# Varying a minibinder against a Tissierella DUF370 protein

The target was a DUF370 domain-containing protein from Tissierella.

Target sequence: MIIHIGDNNYIFEKDIIAILDKKAAEGTKKTREFISKIIEDNCLIGNLDLNTKSYIIVSDNDKTMVYTSNISSKALANRNNYE

Starting minibinder sequence: SGIFVFEELTPEGFDYDAAFIINLAKQGKREVVGVFIEEMIEHFGLPAKLFDELDEVMRVSKTRKQLIANAKKLLKRLKEELNKQ

Predicted structure:
Amino acid sequence: MIIHIGDNNYIFEKDIIAILDKKAAEGTKKTREFISKIIEDNCLIGNLDLNTKSYIIVSDNDKTMVYTSNISSKALANRNNYE
Amino acid sequence: SGIFVFEELTPEGFDYDAAFIINLAKQGKREVVGVFIEEMIEHFGLPAKLFDELDEVMRVSKTRKQLIANAKKLLKRLKEELNKQ
């Protein structure tokens, strides 16, 4: 199962650990620290700007990566992509 | 099986979500475990002291086995508080 996350980016659903609202993520300490570490380790995929609405936490060969998306976490959760 | 979305957590789904978190602990995803439990405390409006208990769990859990055991205990505590609401 593949999920379209915007900007011609597709992610295998099996690799997704979680989807997190960007605004909510900014409100909690451990989540802010986690995202900061992902950025520091060059494990953030996509642009992080004023249009970013969600973080998609994925696992790739035991490595944790985060994609950014301009699509809200609610919209991504409701997507019926490529069954 | 499903995608974990923090904004859509429900009390009815707690046991499933807790099991999902423990599976992440088994995979060694320490930081993600901490994030998930933090977000549950915030989302359900649980007592603020649980943030301190989470910090202690993260501090004392040096091995994967310790993380699994301590996360299970903390998640049981969260469920107890959730049931009081």

All structures and effects on binding were computed rather than measured, with each outcome reflecting how a structure prediction model rated the interface.

## 1. F6→I

The binder substitution F6→I increased predicted affinity and became the baseline, the best design so far on which the next was built. In the binder's N-terminal loop, F6 had rested against target strand residues A18 and L20. Isoleucine kept the L20 contact, gave up A18 and added a backbone-to-backbone hydrogen bond with target I19. Beta-branched residues suit extended backbones, which may have helped the loop line up with the strand in this setting.

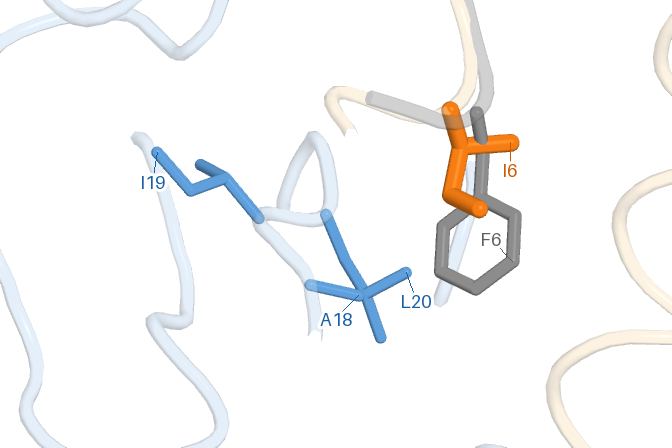
Binder F6→I beside target A18, I19 and L20, with the old side chain in gray, the new one in orange and target residues in blue. The close-ups each come from a single predicted structure, whose polar contacts are dashed; the text goes by what most predictions agree on, which may be fewer bonds.

## 2. F4→M

F4→M, in the same loop, gave a poorer predicted binder and was dropped. The backbone of binder F4 had hydrogen bonded to that of target I19, while M4 paired with both I17 and I19. Elsewhere, binder F36 gained a contact with target I57, and binder I3 lost its contact with the target's own I3. This mix of gains and losses did not clearly explain the result.

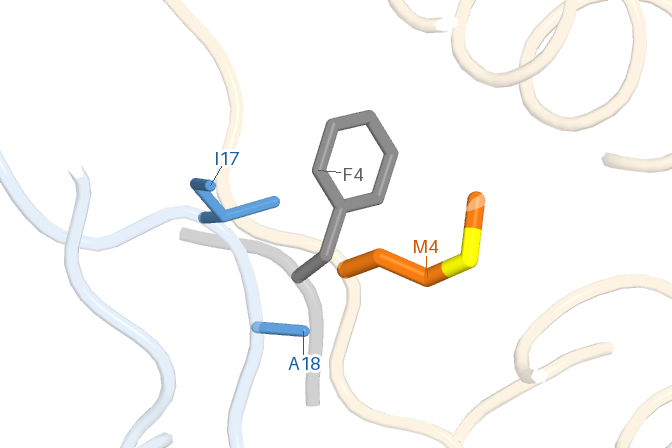
Binder F4→M next to target I17 and A18.

## 3. F4→W/E7→N/E38→D/E39→Y

Predicted affinity was lower with F4→W/E7→N/E38→D/E39→Y, so the baseline stayed. Before the change, binder loop residues F4 and E7 had met target I19 and D21, respectively. In the binder's second helix, E38 and E39 had both hydrogen bonded to target T28 and T31. The variant could not be placed reliably on the target, leaving no new contacts to interpret. Disturbing the loop and helix together may have been too much, but no single substitution could be blamed.

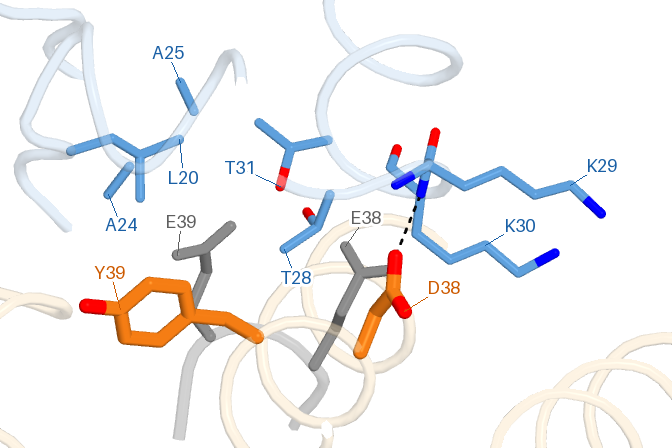
Binder E38→D/E39→Y with target L20, A24, A25 and T28 through T31.

## 4. L54→Y

The calculation strongly disfavored L54→Y, and leucine was retained. From the binder's third helix, L54 had leaned against target K30, whose side chain offers a hydrocarbon stretch beneath its charged tip. With tyrosine, the arrangement of the complex became uncertain. A large, rigid ring may have been hard to accommodate beside that lysine.

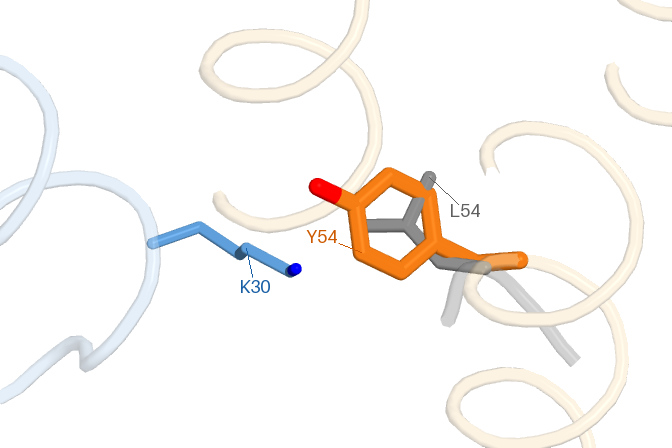
Binder L54→Y beside target K30.

## 5. K29→E/E38→R/E42→R/L54→V

Predicted affinity decreased sharply with K29→E/E38→R/E42→R/L54→V, and the set was discarded. In the baseline, binder loop residue K29 hydrogen bonded to target S59, binder E42 touched target T28, and binder L54 met target K30. Binder E38 hydrogen bonded to the backbone of target K29, K30 and T31.

The variant yielded no dependable bound structure. Backbone NH groups at the start of a helix welcome a carboxylate, and arginine cannot accept their hydrogen bonds. That made E38→R a plausible cause, though it was not separated from the other substitutions.

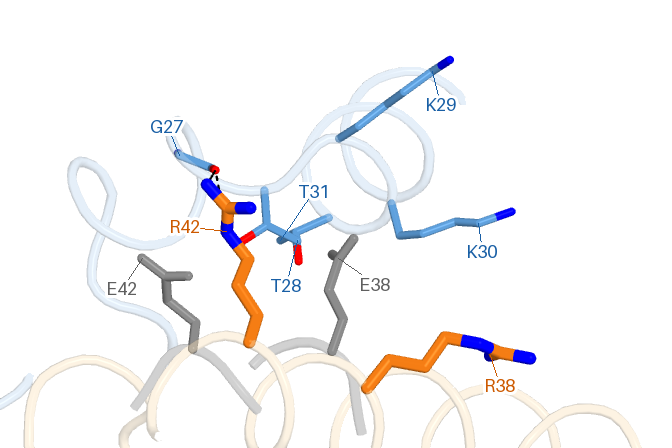
Binder E38→R/E42→R near target G27, T28, K29, K30 and T31.

## 6. E38→D

On its own, E38→D lowered predicted affinity and was not kept. Binder E38 had fitted against target T28 and K30, hydrogen bonding to T28, T31 and the backbone from K29 to T31. Aspartate carries the same charge on a chain one carbon shorter, yet the model no longer settled on a trustworthy placement. The shorter reach may have mattered in this baseline, though there were no reliable new contacts to confirm it.

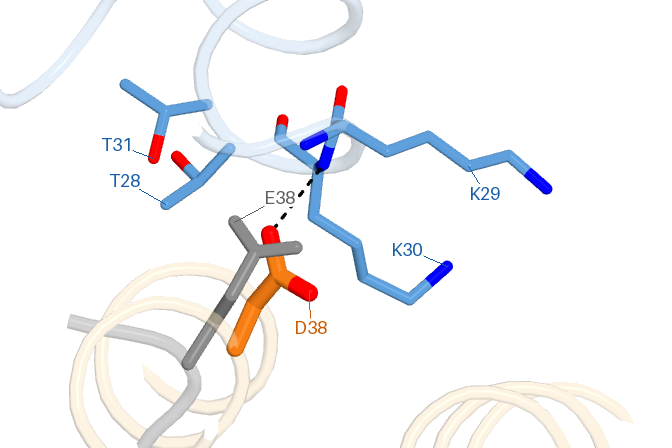
Binder E38→D with target T28, K29, K30 and T31.

## 7. F20→Y

F20→Y produced a far better predicted binder and became the new baseline. In the binder's first helix, F20 had made a nonpolar contact with target I17. Tyrosine instead hydrogen bonded to the backbone of I17, and binder E39 picked up a contact with target L20. The edge of a strand can expose backbone groups that lack partners. The added hydroxyl probably satisfied one of these, helping fix the helix's position with little change in side-chain shape.

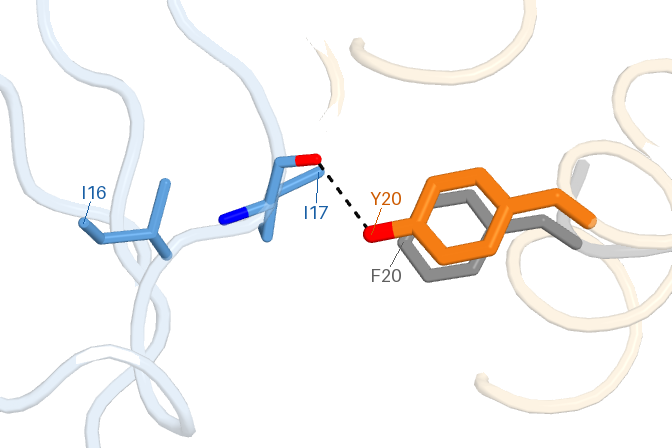
Binder F20→Y alongside target I16 and I17.

## 8. E8→Y/E31→W/V35→S/E39→L

With E8→Y/E31→W/V35→S/E39→L, predicted affinity was much lower, and the baseline stood. The new aromatics did find partners. Binder Y8 lay against target K74 and A77 and hydrogen bonded to N78, while binder W31 met target F34. The glutamates they replaced had only grazed the target.

In the second helix, however, binder S35 traded valine's packing with target T31 and F34 for a hydrogen bond to T31. Binder L39 still touched target L20 and T28 but could not hydrogen bond to T28 and T31. The backbone bond between binder I6 and target I19 also vanished. Together, these losses appeared to outweigh the added aromatic contacts.

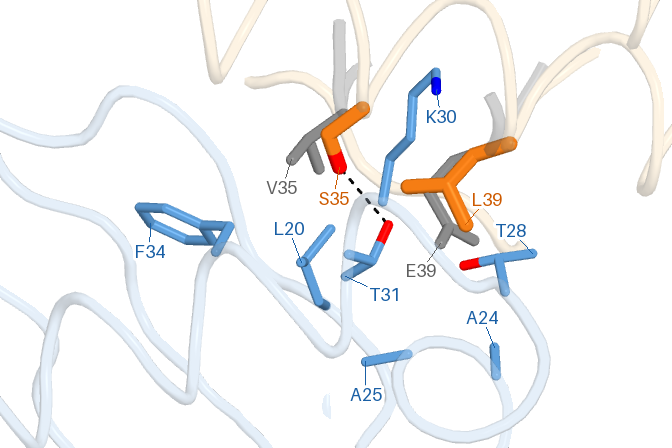
Binder V35→S/E39→L among target residues including L20, T28, T31 and F34.

## 9. E39→Q

The calculation favored E39→Q, which was carried forward. Like the glutamate, binder Q39 touched target L20 and hydrogen bonded to target T28 and T31, although its packing against T28 fell away. Binder E31 also gained a contact with target F34. Glutamine has about the same reach as glutamate without the charge, so it may have served the threonines at a lower cost beside the nonpolar L20 and the binder's own acidic E38.

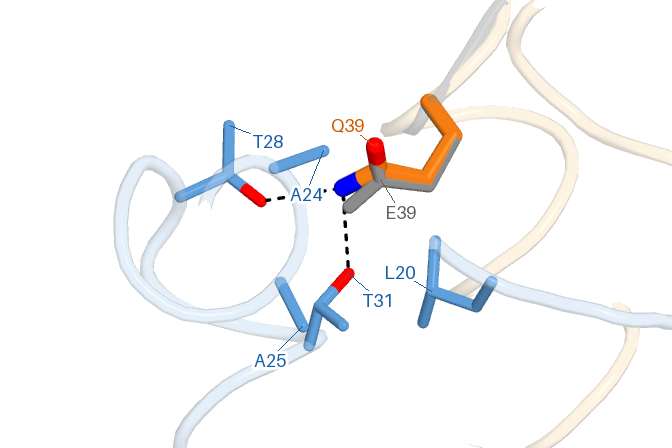
Binder E39→Q with target L20, A24, A25, T28 and T31.

## 10. E38→D

Applied to the baseline that now held Y20 and Q39, E38→D left predicted affinity about the same. Glutamate stayed. Binder D38 reproduced its contacts, including the hydrogen bonds to target T28, T31 and the backbone from K29 to T31. Nearby, binder Q39 reached target A24 and binder F51 reached target T28, while binder F36 lost touch with target I17.

The same substitution had been disfavored in design 6. The intervening changes may have steadied the interface enough for it to adjust around a shorter acid.

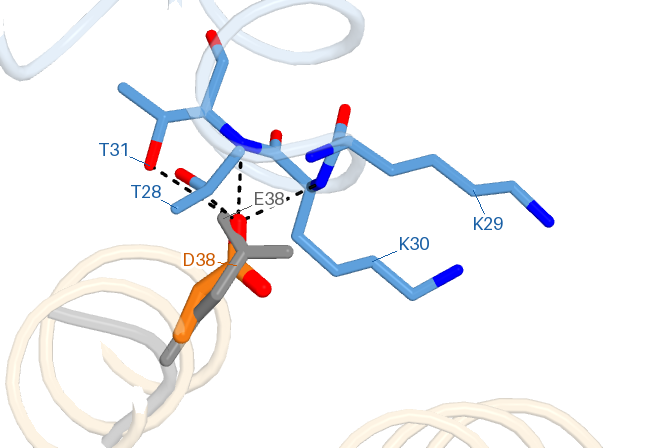
Binder E38→D beside the target stretch from T28 to T31.

## 11. F4→M

This time F4→M made no appreciable difference to predicted affinity, and it was not adopted. Binder M4 matched phenylalanine's contact with target A18 and its backbone hydrogen bond with target I19. Binder V5 also came into contact with I19. Backbone pairing requires no particular side chain, which could explain the tolerance, although design 2 showed that the rest of the sequence mattered.

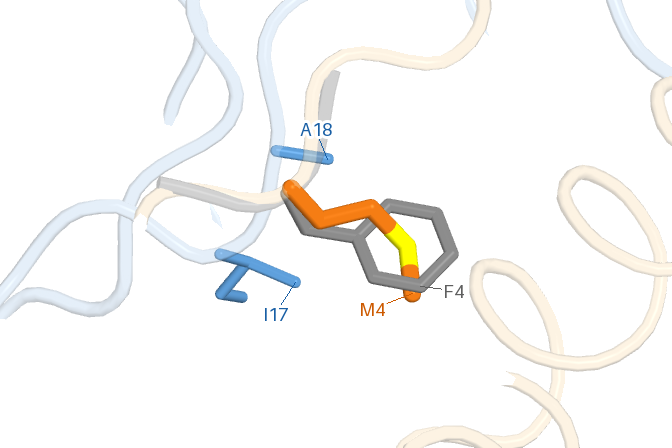
Binder F4→M with target I17 and A18.

## 12. I6→F

Predicted affinity held steady with the reversion I6→F, and the baseline kept isoleucine. Binder F6 touched target A18 as well as L20, and it now preserved the backbone hydrogen bond with target I19 that it had lacked in the starting design. This suggested that the gain in design 1 came from establishing the backbone pairing, which the later baseline could support with either side chain.

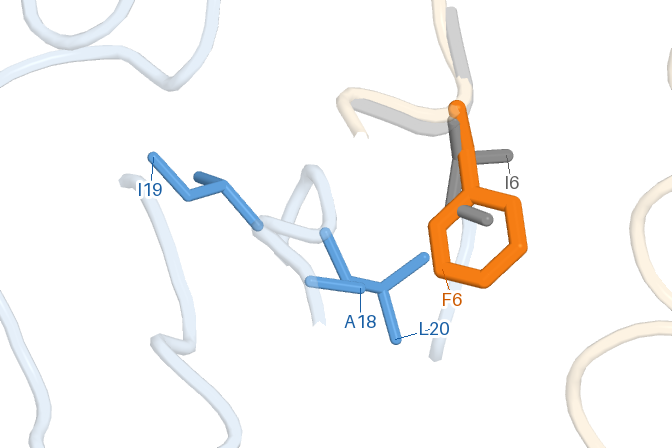
Binder I6→F against target A18, I19 and L20.

## 13. E7→K/V35→L/E38→L/Q39→I

E7→K/V35→L/E38→L/Q39→I was a far poorer predicted binder and was set aside. Binder E7 had hydrogen bonded to target S73 while sitting near the like-charged D21, and binder V35 had nestled against target T31 and F34. Lysine at position 7 might in principle relieve the repulsion, but the model offered no credible complex in which to check. Leucine and isoleucine at binder positions 38 and 39 removed the polar groups that had bonded to target T28 and T31, a likely contributor that was not tested alone.

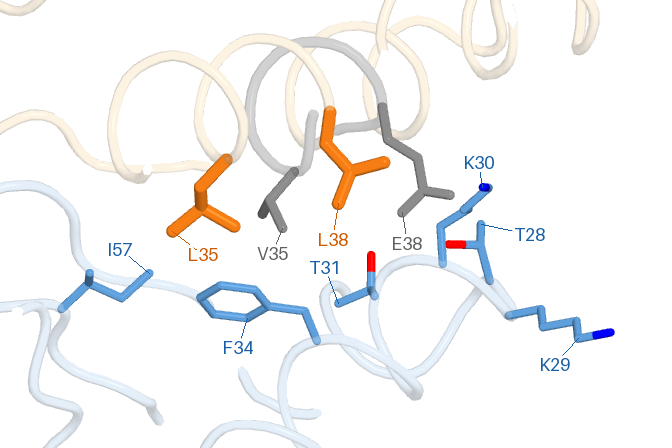
Binder V35→L/E38→L with target T28 through T31, F34 and I57.

## 14. E42→S

The calculation was indifferent to E42→S, so the baseline did not change. Binder E42, farther along the second helix, had rested against target T28, which the shorter serine scarcely reached. Binder V5 gained a contact with target I19. Neither the charge nor the length of this glutamate seemed important.

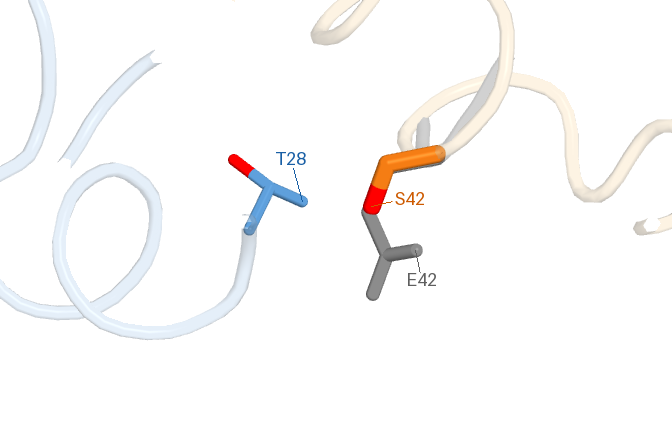
Binder E42→S near target T28.

## 15. F4→Y

F4→Y gave a comparable predicted binder and was not carried forward. Binder Y4 kept the contact with target A18 and the backbone bond with target I19, and binder V5 gained contact with I19. Meanwhile, binder K29 lost a hydrogen bond to the backbone of target D62, and binder F36 lost its contacts with target I17 and A18. Unlike the hydroxyl added at position 20, this one found no hydrogen-bond partner on the target, perhaps explaining why it brought no benefit.

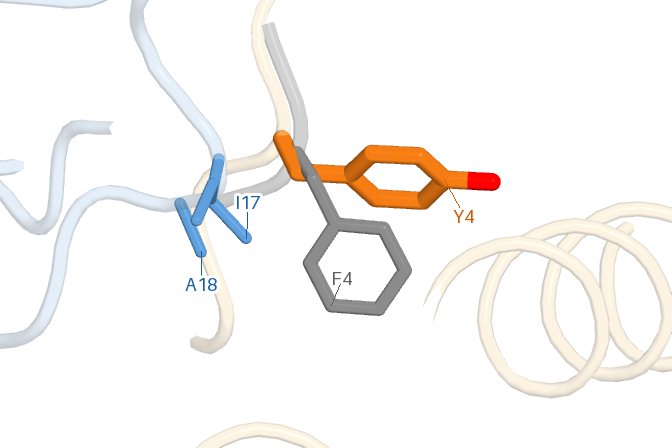
Binder F4→Y beside target I17 and A18.

## 16. I3→Y/F4→M/F36→L/E42→A

Predicted affinity was higher with I3→Y/F4→M/F36→L/E42→A, and the whole set entered the baseline. Binder Y3 retained isoleucine's contacts with target E13, I16 and I19, while exchanging target I3 for I17. Binder M4 gave up the contact with target A18 but paired with the backbones of both I17 and I19, and binder V5 settled against I19.

In the second helix, the smaller binder L36 only brushed target I17 and A18, as binder A42 did target T28. Hydrogen bonds from binder K29 and E38 to the backbones of target D62 and K29, respectively, were lost, along with the contact between binder Q39 and target L20. A better fit of the loop along the strand may have outweighed these losses. The gain could not be assigned to one substitution, and F4→M alone had never helped.

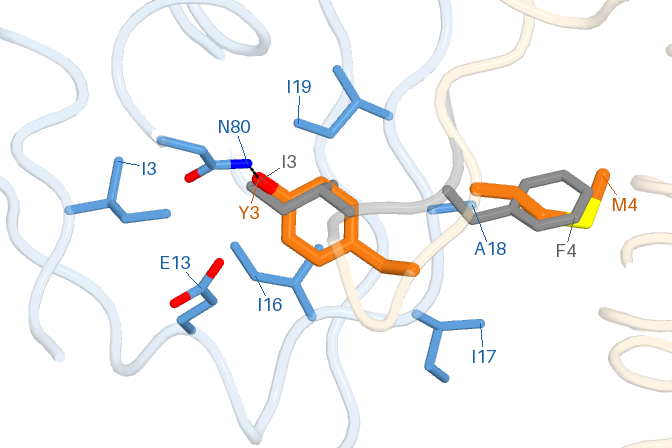
Binder I3→Y/F4→M with target I3, E13, I16 through I19 and N80.

## 17. E31→M

After E31→M, predicted affinity was essentially unchanged, and glutamate remained. Binder E31, early in the second helix, had touched target F34. Methionine touched both F34 and K37, and binder E38 regained its hydrogen bond to the backbone of target K29. The extra contacts brought no evident advantage, suggesting that this position contributed little.

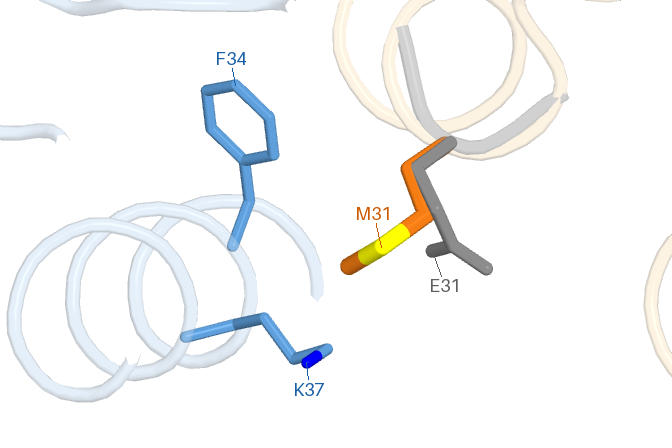
Binder E31→M next to target F34 and K37.

## 18. L54→E

L54→E was neither favored nor disfavored, and the baseline kept leucine. Binder E54 lay against target K30 as leucine had, without forming a salt bridge despite the opposite charges. Set beside the result for tyrosine in design 4, this hinted that size and shape mattered more here than charge, although the baselines differed.

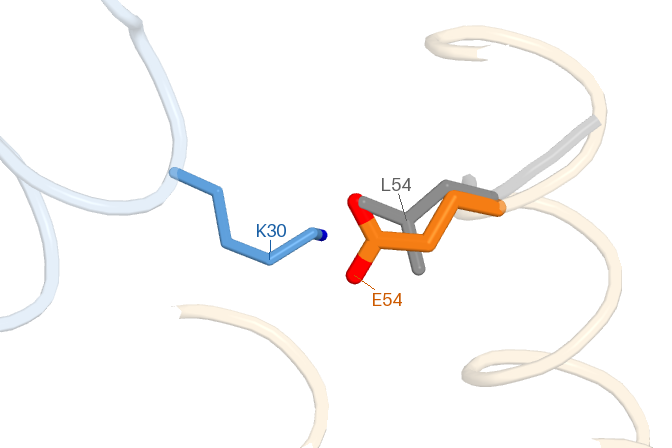
Binder L54→E alongside target K30.

## 19. E7→D/V35→N/Q39→S/L54→F

Predicted affinity decreased greatly with E7→D/V35→N/Q39→S/L54→F, and none of the substitutions was kept. Binder D7 retained the hydrogen bond to target S73 and added a contact with K74, but remained near the negative D21. Binder N35 kept valine's contacts with target T31 and F34 and added a hydrogen bond to T31. The short binder S39 bonded to T31 but no longer to T28, while binder F54 still touched target K30.

The effects spread to unchanged binder residues: E31 lost its contact with target F34, E38 lost a hydrogen bond to target T31, and D55 lost its salt bridge with target K30. Disruption of this polar network was a plausible explanation, with the share of each substitution unresolved.

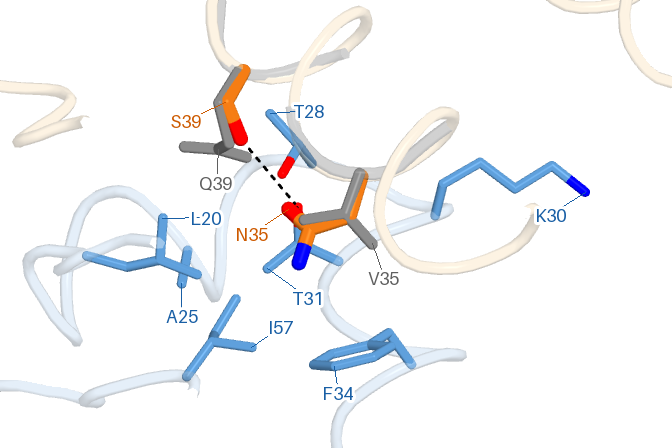
Binder V35→N/Q39→S among target residues including L20, T28, K30, T31 and F34.

## The best design

Design 16 ranked highest and was a far better predicted binder than the start, with a confidently modelled interface. Relative to the starting sequence, it carried I3→Y/F4→M/F6→I/F20→Y/F36→L/E39→Q/E42→A.

Final sequence: SGYMVIEELTPEGFDYDAAYIINLAKQGKREVVGVLIEQMIAHFGLPAKLFDELDEVMRVSKTRKQLIANAKKLLKRLKEELNKQ

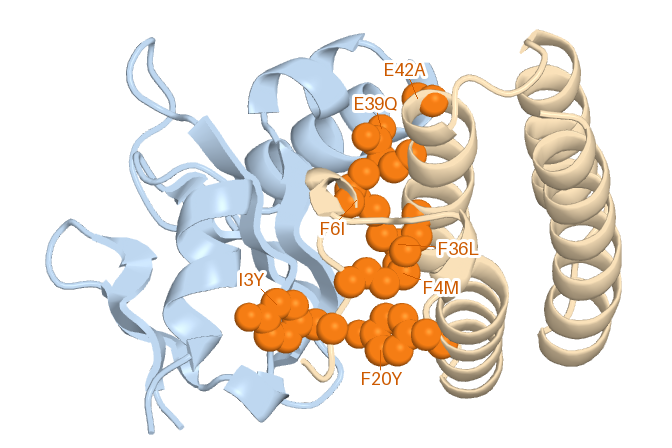
The whole final complex, with the target in pale blue, the binder in pale orange and side chains that differ from the start as orange spheres.

## What this target wants from a binder

Along the target strand from I17 to L20, the predictions favored backbone hydrogen bonds surrounded by nonpolar packing. Binder positions 4 and 6 supplied the backbone pairing, with Y3, V5 and L24 packed nearby. Once the rest of the interface had improved, position 4 accepted phenylalanine, methionine or tyrosine, and position 6 accepted isoleucine or phenylalanine. The clearest preference was for tyrosine at binder position 20, where it hydrogen bonded to the backbone of target I17.

Around target T28 to F34, the predictions favored a carboxylate at binder position 38 to meet the start of the helix, with glutamate more dependable than aspartate. Position 39 did best with a long, neutral polar side chain, glutamine, reaching both target T28 and T31. The best design also kept the small, nonpolar binder V35 against target T31 and F34, and binder D55 paired with target K30. Binder positions 31 and 42 were more forgiving.

The calculations argued against tyrosine at binder position 54, where leucine or glutamate sufficed. They also disfavored every combination that removed the acid at position 38, made position 39 nonpolar, aromatic or very short, or replaced V35, although those changes were never tested alone. For predicted affinity, preserving the hydrogen bonds to the target's strand and helix appeared to matter more than adding contacts around them.